A nanobody against diadenosine hexaphosphate hydrolase

The target was diadenosine hexaphosphate hydrolase, an enzyme of the Nudix family. Its sequence was: MATPDFIRTLRASAGNQLLWLPGVTALVFDDEDRVLLGRRSDTGRWALIGGIPDPGEQPAACAVREVYEETAVRCVAERIVLVQALDPVRYDNGDVCQYMDTTFYCRAVGGEARVNDDESLDVGWFSLDALPDLNEFALFRIKQAMSDTVTWFDPTA

The starting binder was a nanobody of 125 residues: EVQLVESGGGLVQPGGSLRLSCAASGVDFSTFAAGWFRQAPGKGREFVATHPPPGSDGRTNYADSVKGRFTISRDNAGNSVYLQMNSLRAEDTAVYYCLFEDDLVPTPYGSAVYWGQGTQVTVSS

Predicted starting complex, target first:
Amino acid sequence: MATPDFIRTLRASAGNQLLWLPGVTALVFDDEDRVLLGRRSDTGRWALIGGIPDPGEQPAACAVREVYEETAVRCVAERIVLVQALDPVRYDNGDVCQYMDTTFYCRAVGGEARVNDDESLDVGWFSLDALPDLNEFALFRIKQAMSDTVTWFDPTA
Amino acid sequence: EVQLVESGGGLVQPGGSLRLSCAASGVDFSTFAAGWFRQAPGKGREFVATHPPPGSDGRTNYADSVKGRFTISRDNAGNSVYLQMNSLRAEDTAVYYCLFEDDLVPTPYGSAVYWGQGTQVTVSS
Repeated sequence: MATPDFIRTLRASAGNQLLWLPGVTALVFDDEDRVLLGRRSDTGRWALIGGIPDPGEQPAACAVREVYEETAVRCVAERIVLVQALDPVRYDNGDVCQYMDTTFYCRAVGGEARVNDDESLDVGWFSLDALPDLNEFALFRIKQAMSDTVTWFDPTA
Repeated sequence: EVQLVESGGGLVQPGGSLRLSCAASGVDFSTFAAGWFRQAPGKGREFVATHPPPGSDGRTNYADSVKGRFTISRDNAGNSVYLQMNSLRAEDTAVYYCLFEDDLVPTPYGSAVYWGQGTQVTVSS
């Protein structure tokens, strides 16, 4: 995902300091309960679709926009699967970010999945019993979406 | 600075074995998954195997084409990853790359990822 313009503006003033940012993740399912995944050029691994909301953008609108921008799939957001504060991350360029993630359950309603951005190697639909290699972030989100319709959150106080 | 040092590639006959190593330094890799990808001539980079971060509840994963023949492992500190390749076949010929990816970095927002330079494995008689 390309760095949004508003983040570049913030970095011009804040440098590498921690930025606390919103983030959205989209779990997109088709009528056969296959999940939409993208294969990232920077890691070579399959991953869920997502991104950072623009200023003023609603989280569900962001999820739908990111899915289309990366895969050409049109979808509707139906519910929130979870909300989670993630650990801080330091990138190669020295930037530090920390995200509040909102994960949406989305249903595909049109379009044919294909690579639609400059940062994806591949896009595809995967059956839940034949998932590719995925990190724990993605596996947890898929499991939550399929096992309970109640929004999950970490209860630790 | 981060450094990944790969070793163990070479020429081997069909049915033979090789052990690849990748030693990583420069940051704490305790939250990183580690793995191996390969690229044969004229083809795209292909997933081979992954190992979860040290101490996590995750499991190793393998491409179907290597299951039962290849074994991924890590040292206790998690800074080195190994690929034991047994019963090698001509189709295993490729450049093998090690990868470390921070498993806690949300992939949709970017990645903290490091790749090795690759080591050649050639399986021929």

All structures and effects on binding described here were computed predictions, presumably reasonable ones, and none was measured. Residues are numbered sequentially along each chain, not by an antibody scheme.

The site spanned strands, loops and a helix of the target. The binder's CDR3 covered much of it, with P106 against target L86, Y99 and F137, and P108 and Y109 along the target loop from L48 to I52. Nearby lay a charged region, where binder E101 paired with target R45, binder T50 hydrogen bonded to target D133, and binder D103 sat close to target E136. Each mutant was made from the best design so far, the incumbent, and compared with it.

The T50Y, G58L and S111G changes together were predicted to hurt binding badly. In CDR2, T50 had rested against target D133, while G58 and, in CDR3, S111 had only grazed the target. Tyrosine may have fitted poorly where the small threonine had been, but the mutant could not be placed reliably, and the blame could not be divided among the changes.

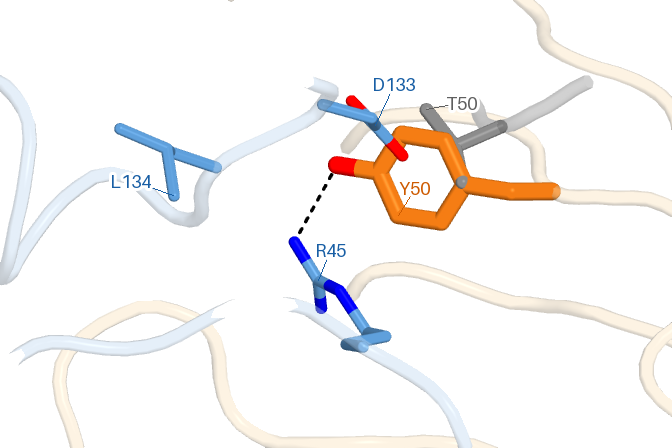
T50Y beside target R45, D133 and L134, with the old side chain gray, the new one orange and target residues blue. Throughout, dashed lines are the polar contacts of just the one model drawn; the text counts only contacts that most of the models share.

The pair P106F and Y109T gave a mutant predicted to bind more loosely than the incumbent. Both positions lay in CDR3. Y109 had touched target G23, V24, G51, I52 and Y99 and hydrogen bonded to target D101. Threonine keeps a hydroxyl but lacks the ring and reach of tyrosine, while phenylalanine at 106 gives up the backbone restraint of proline. Either could have mattered, and no dependable bound structure emerged to show which.

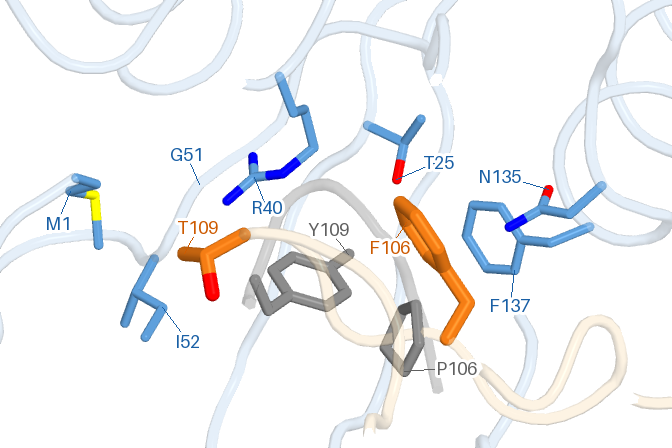
Y109T and P106F with target residues including T25, G51, I52 and F137.

P108A, A112W and Y114R, all in CDR3, greatly impaired predicted binding. P108 had lain against target L48, I49, G50 and F137, whereas A112 and Y114 had only brushed the stretch from target V89 to D92. The mutant thus trimmed a contact residue while adding bulk and charge at the margin. Its position on the target was uncertain, so the cause remained open.

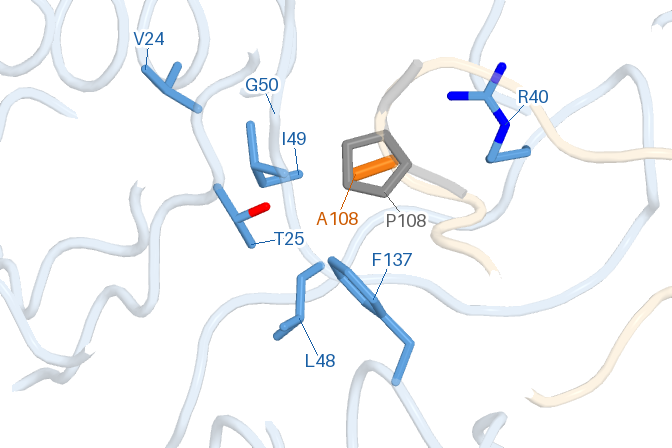
P108A with target residues including R40, L48, I49, G50 and F137.

Modeling suggested that A33G, T50Y and L104I loosened binding relative to the incumbent. A33 in CDR1 had scarcely reached target R45, and L104 in CDR3 had scarcely reached target D87, so T50 was the only firm contact replaced. Once more a mutant bearing Y50 found no convincing placement. That cast suspicion on tyrosine beside target D133, although it had company both times.

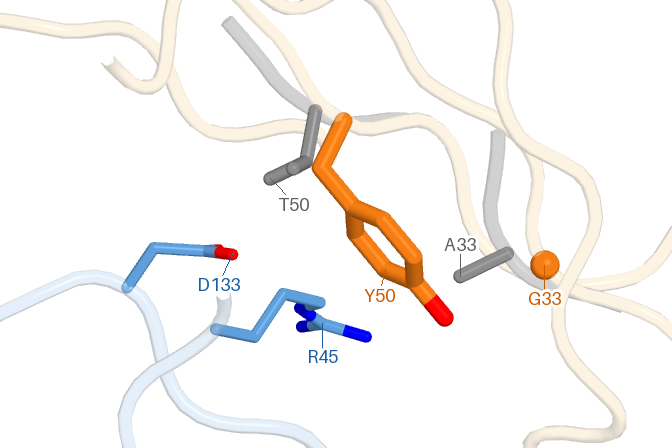
T50Y and A33G near target R45 and D133.

The E101Y and V105I changes were predicted to hurt binding. In CDR3, E101 had formed a salt bridge with target R45 and touched target T43, and V105 had leaned on target V89. A neutral tyrosine cannot replace a carboxylate in an ion pair, which made it the likelier culprit beside the conservative isoleucine. Without a reliable complex, this remained an inference.

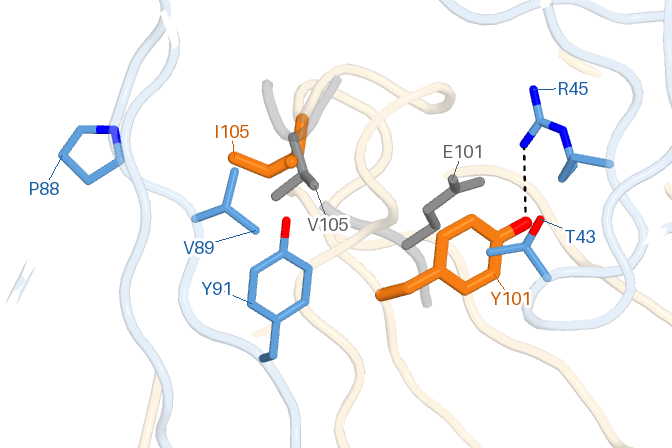
E101Y and V105I with target T43, R45, P88, V89 and Y91.

T50R alone came out looser than the incumbent in the prediction. It exchanged the threonine that hydrogen bonded to target D133 for a long, positive side chain. Arginine might seem a natural partner for aspartate, but the positive target R45 also lay nearby. The mutant had no well-defined binding position, and contacts could not explain the result.

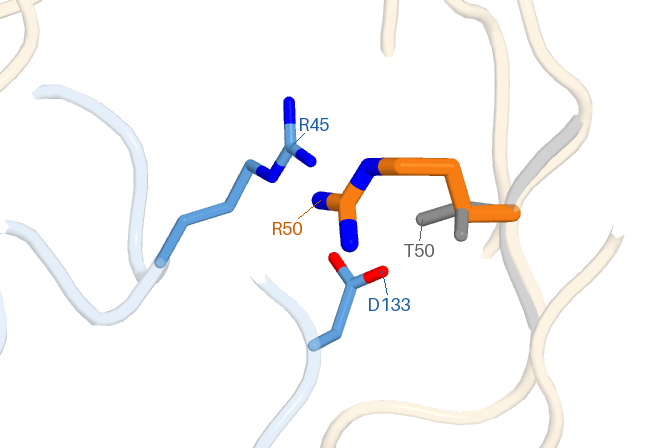
T50R, laid onto the earlier design's pose, near target R45 and D133.

T50R, V105L and P108A together improved predicted binding, and this mutant became the incumbent. R50 now formed a salt bridge with target D133, despite sitting close to target R45. L105 kept the contact with target V89, reached target L86 and made a backbone hydrogen bond to target N135. A108 retained only target G50 from the proline's packing partners but made a backbone hydrogen bond to target R40. Elsewhere, binder D103 settled against target E136, while binder L99 and E101 left target T43 and binder Y109 left target V24.

T50R had lost alone, and P108A had been part of a losing mutant. Perhaps the altered CDR3 seated the binder so that the arginine could use its charge. No single change could claim the gain, and the lesson was that a change which loses alone can still belong to a better combination.

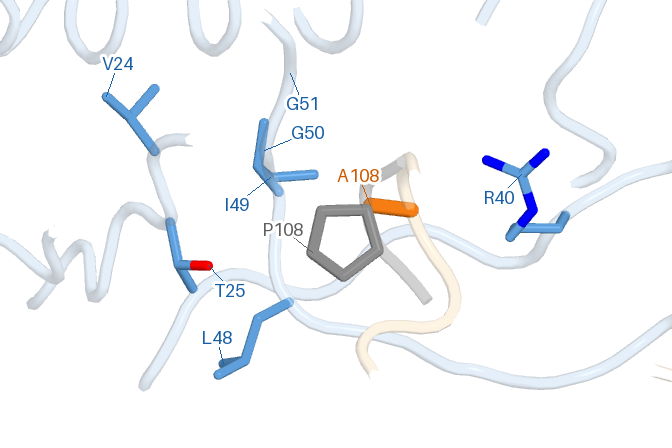
P108A with target residues including R40, L48, G50 and G51.

The modeling suggested that P106Y with A112Y greatly loosened binding. In the new incumbent, these compact CDR3 residues met hydrophobic surface, P106 at target L86 and F137 and A112 at target V89. The tyrosines may have been too large for those spaces, or the loop may have needed its proline. The mutant could not be positioned with confidence.

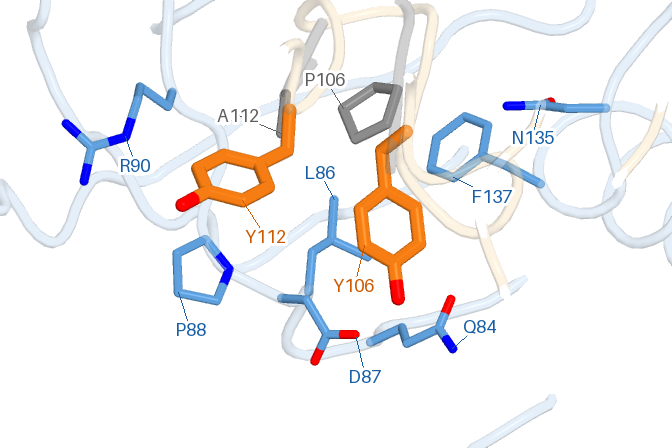
P106Y and A112Y with target residues including L86, P88, R90 and F137.

The F32Y and P53R changes were predicted to help binding, and both were carried forward. Position 32 in CDR1 made no lasting contact with either ring. P53 in CDR2 had made none either, but arginine there reached target E136 and formed a salt bridge. Binder D102 also gained a backbone hydrogen bond to target N135, while binder W115 lost its packing against target T43. The new ion pair was the most plausible source of the gain, though P53R was never tested alone.

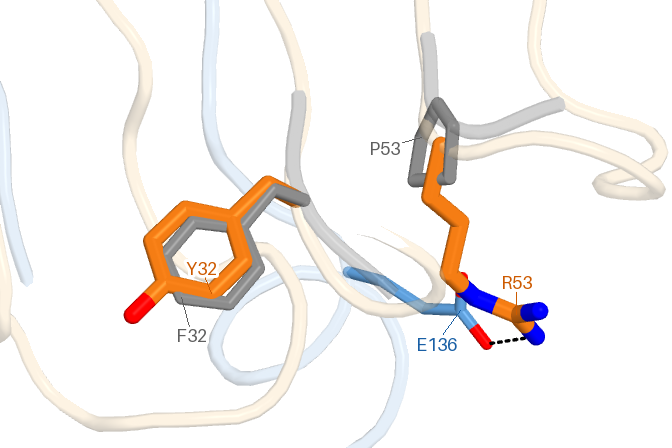
P53R and F32Y with target E136.

G58F was predicted to bind more tightly than the incumbent and replaced it. The CDR2 glycine had held no consistent contact, whereas phenylalanine lay against E136, L139 and F140 on the target helix. As the only change, it earned the credit, probably by covering hydrophobic surface that glycine could not reach. The earlier G58L had come with other changes in a different background, so it was no fair test of a hydrophobic residue here.

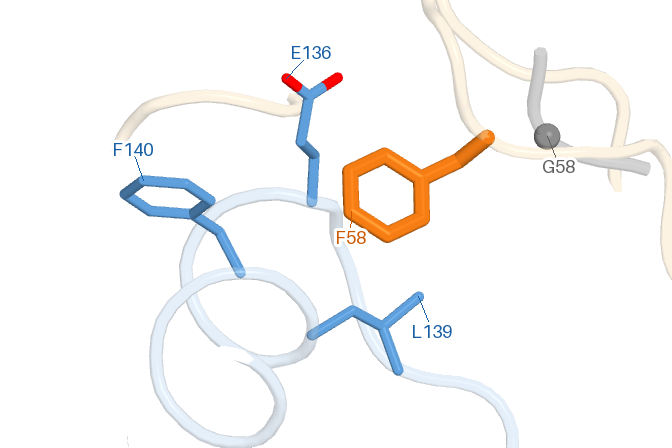
G58F with target E136, L139 and F140.

R50K, R53K and L105F severely impaired predicted binding. K50 kept the salt bridge to target D133 and hydrogen bonded to the backbone of target L134, but lost the arginine's packing on target D133 and N135. K53 touched target E136 without forming a salt bridge. F105 spread over target L86, V89, Y99 and F137, yet the binder shifted, and its E101, L104 and Y109 lost packing against target R45, E136 and G50, respectively. Lysine may have been a poor substitute for the broad guanidinium group, or the larger ring may have displaced the loop. Preserving charge did not preserve the interface.

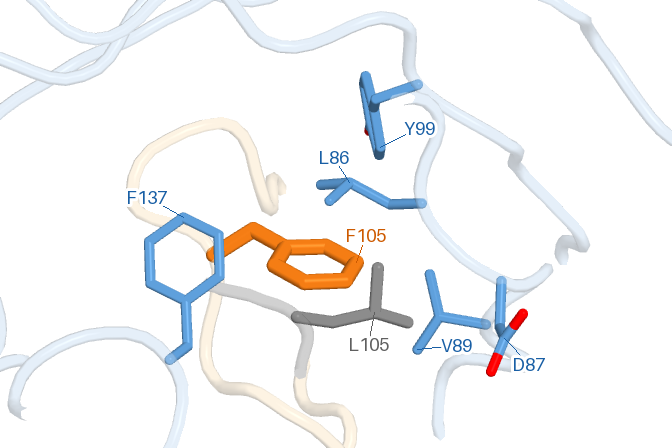
L105F, with the old binder laid onto the new pose, near target L86, D87, V89, Y99 and F137.

The modeled complex suggested that D28T left binding about the same, and the incumbent stayed. Neither aspartate nor threonine at this CDR1 position engaged the target consistently, so removing the charge presumably had little to act on.

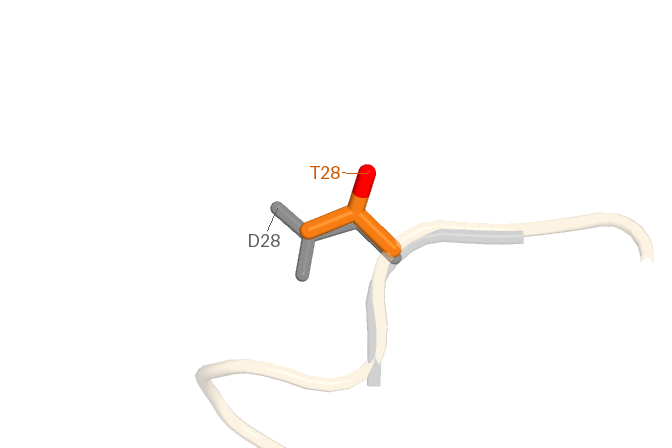
D28T, with no target residue close enough to be drawn.

The A108L and G110H changes in CDR3 were predicted to hurt binding. Leucine reached beyond target G50 to G51, I52 and Y99. Histidine, replacing a glycine that had skimmed target Y91, rested on that residue and hydrogen bonded to target T3 and N93. Between them, however, binder Y109 lost its packing on target G23, G50 and G51 and met target T3 and I7 instead. The larger neighbors seemed to have gained their contacts at the cost of unseating the tyrosine.

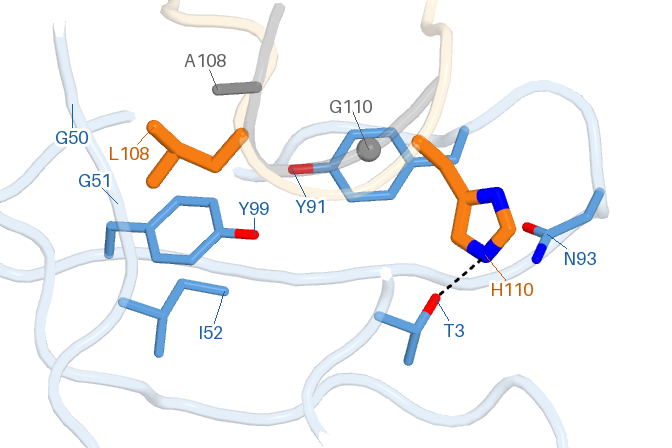
A108L and G110H, with the old binder laid onto the new pose, near target residues including T3, G50, G51, Y91 and N93.

R50T, D103N and L105G gave a mutant predicted to be far looser than the incumbent. Threonine lost the salt bridge and hardly reached target D133. G105 kept the backbone hydrogen bond to target N135 but had no side chain to lay on target V89. N103 removed a negative charge near target E136 and kept the backbone pairing with target E136 and F137, though the aspartate's additional hydrogen bond to the E136 backbone disappeared. The binder shifted, its A108 left target G50, and its Y109 lost a backbone hydrogen bond to target Y91. Any relief of repulsion was apparently outweighed.

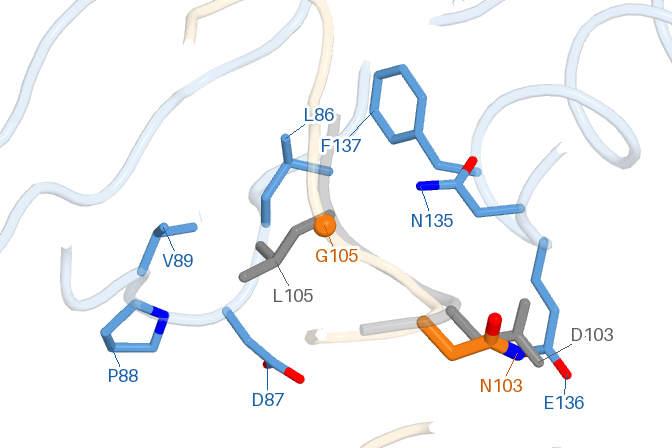
D103N and L105G with target residues including L86, V89, N135, E136 and F137.

S56R with L104I sharply impaired predicted binding. Both old residues had engaged target E136, S56 in CDR2 through a hydrogen bond and L104 in CDR3 through packing. Another arginine may have crowded a glutamate already paired with binder R53, or the branching of isoleucine next to the backbone may have disturbed the loop. L104I had appeared in an earlier losing mutant, but neither case isolated it or yielded a trustworthy complex.

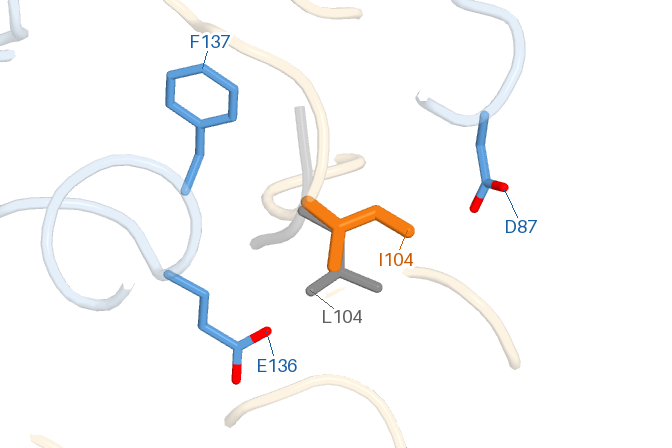
L104I near target D87, E136 and F137.

The best design overall carried F32Y, T50R, P53R, G58F, V105L and P108A. It was predicted to bind far better than the starting nanobody, with a confidently modeled interface. Its sequence was: EVQLVESGGGLVQPGGSLRLSCAASGVDFSTYAAGWFRQAPGKGREFVARHPRPGSDFRTNYADSVKGRFTISRDNAGNSVYLQMNSLRAEDTAVYYCLFEDDLLPTAYGSAVYWGQGTQVTVSS

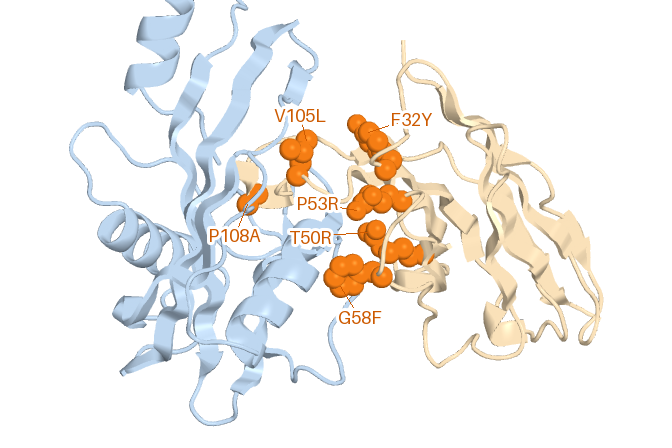
The whole final complex, with the target pale blue, the binder pale orange and the side chains that differ from the start as orange spheres.

Against this target, the predictions favored a CDR2 that matched both charge and hydrophobic surface: arginine at 50 for target D133, arginine at 53 and serine at 56 for target E136, and phenylalanine at 58 for target L139 and F140. Only the phenylalanine's benefit was isolated, and R50 was favored only alongside L105 and A108. In CDR3, they favored glutamate at 101 for target R45, a backbone from 102 to 105 hydrogen bonded along target N135 to F137, and leucines at 104 and 105 against target E136 and V89. They also favored proline at 106 on target L86 and F137, and tyrosine at 109, flanked by small residues, lying on target G23, G50 and G51 and hydrogen bonding to target D101.

The predictions disfavored mutants with bulky residues at binder positions 106, 108, 110 or 112, tyrosine at 50 or 101, threonine at 109, lysines in place of the CDR2 arginines, arginine at 56, isoleucine at 104, or either glycine or phenylalanine at 105. These warnings all came from combined changes, so they applied most securely to the combinations tried. Added contacts were not favored when established ones, especially those of binder Y109 with target G50, were lost along the way.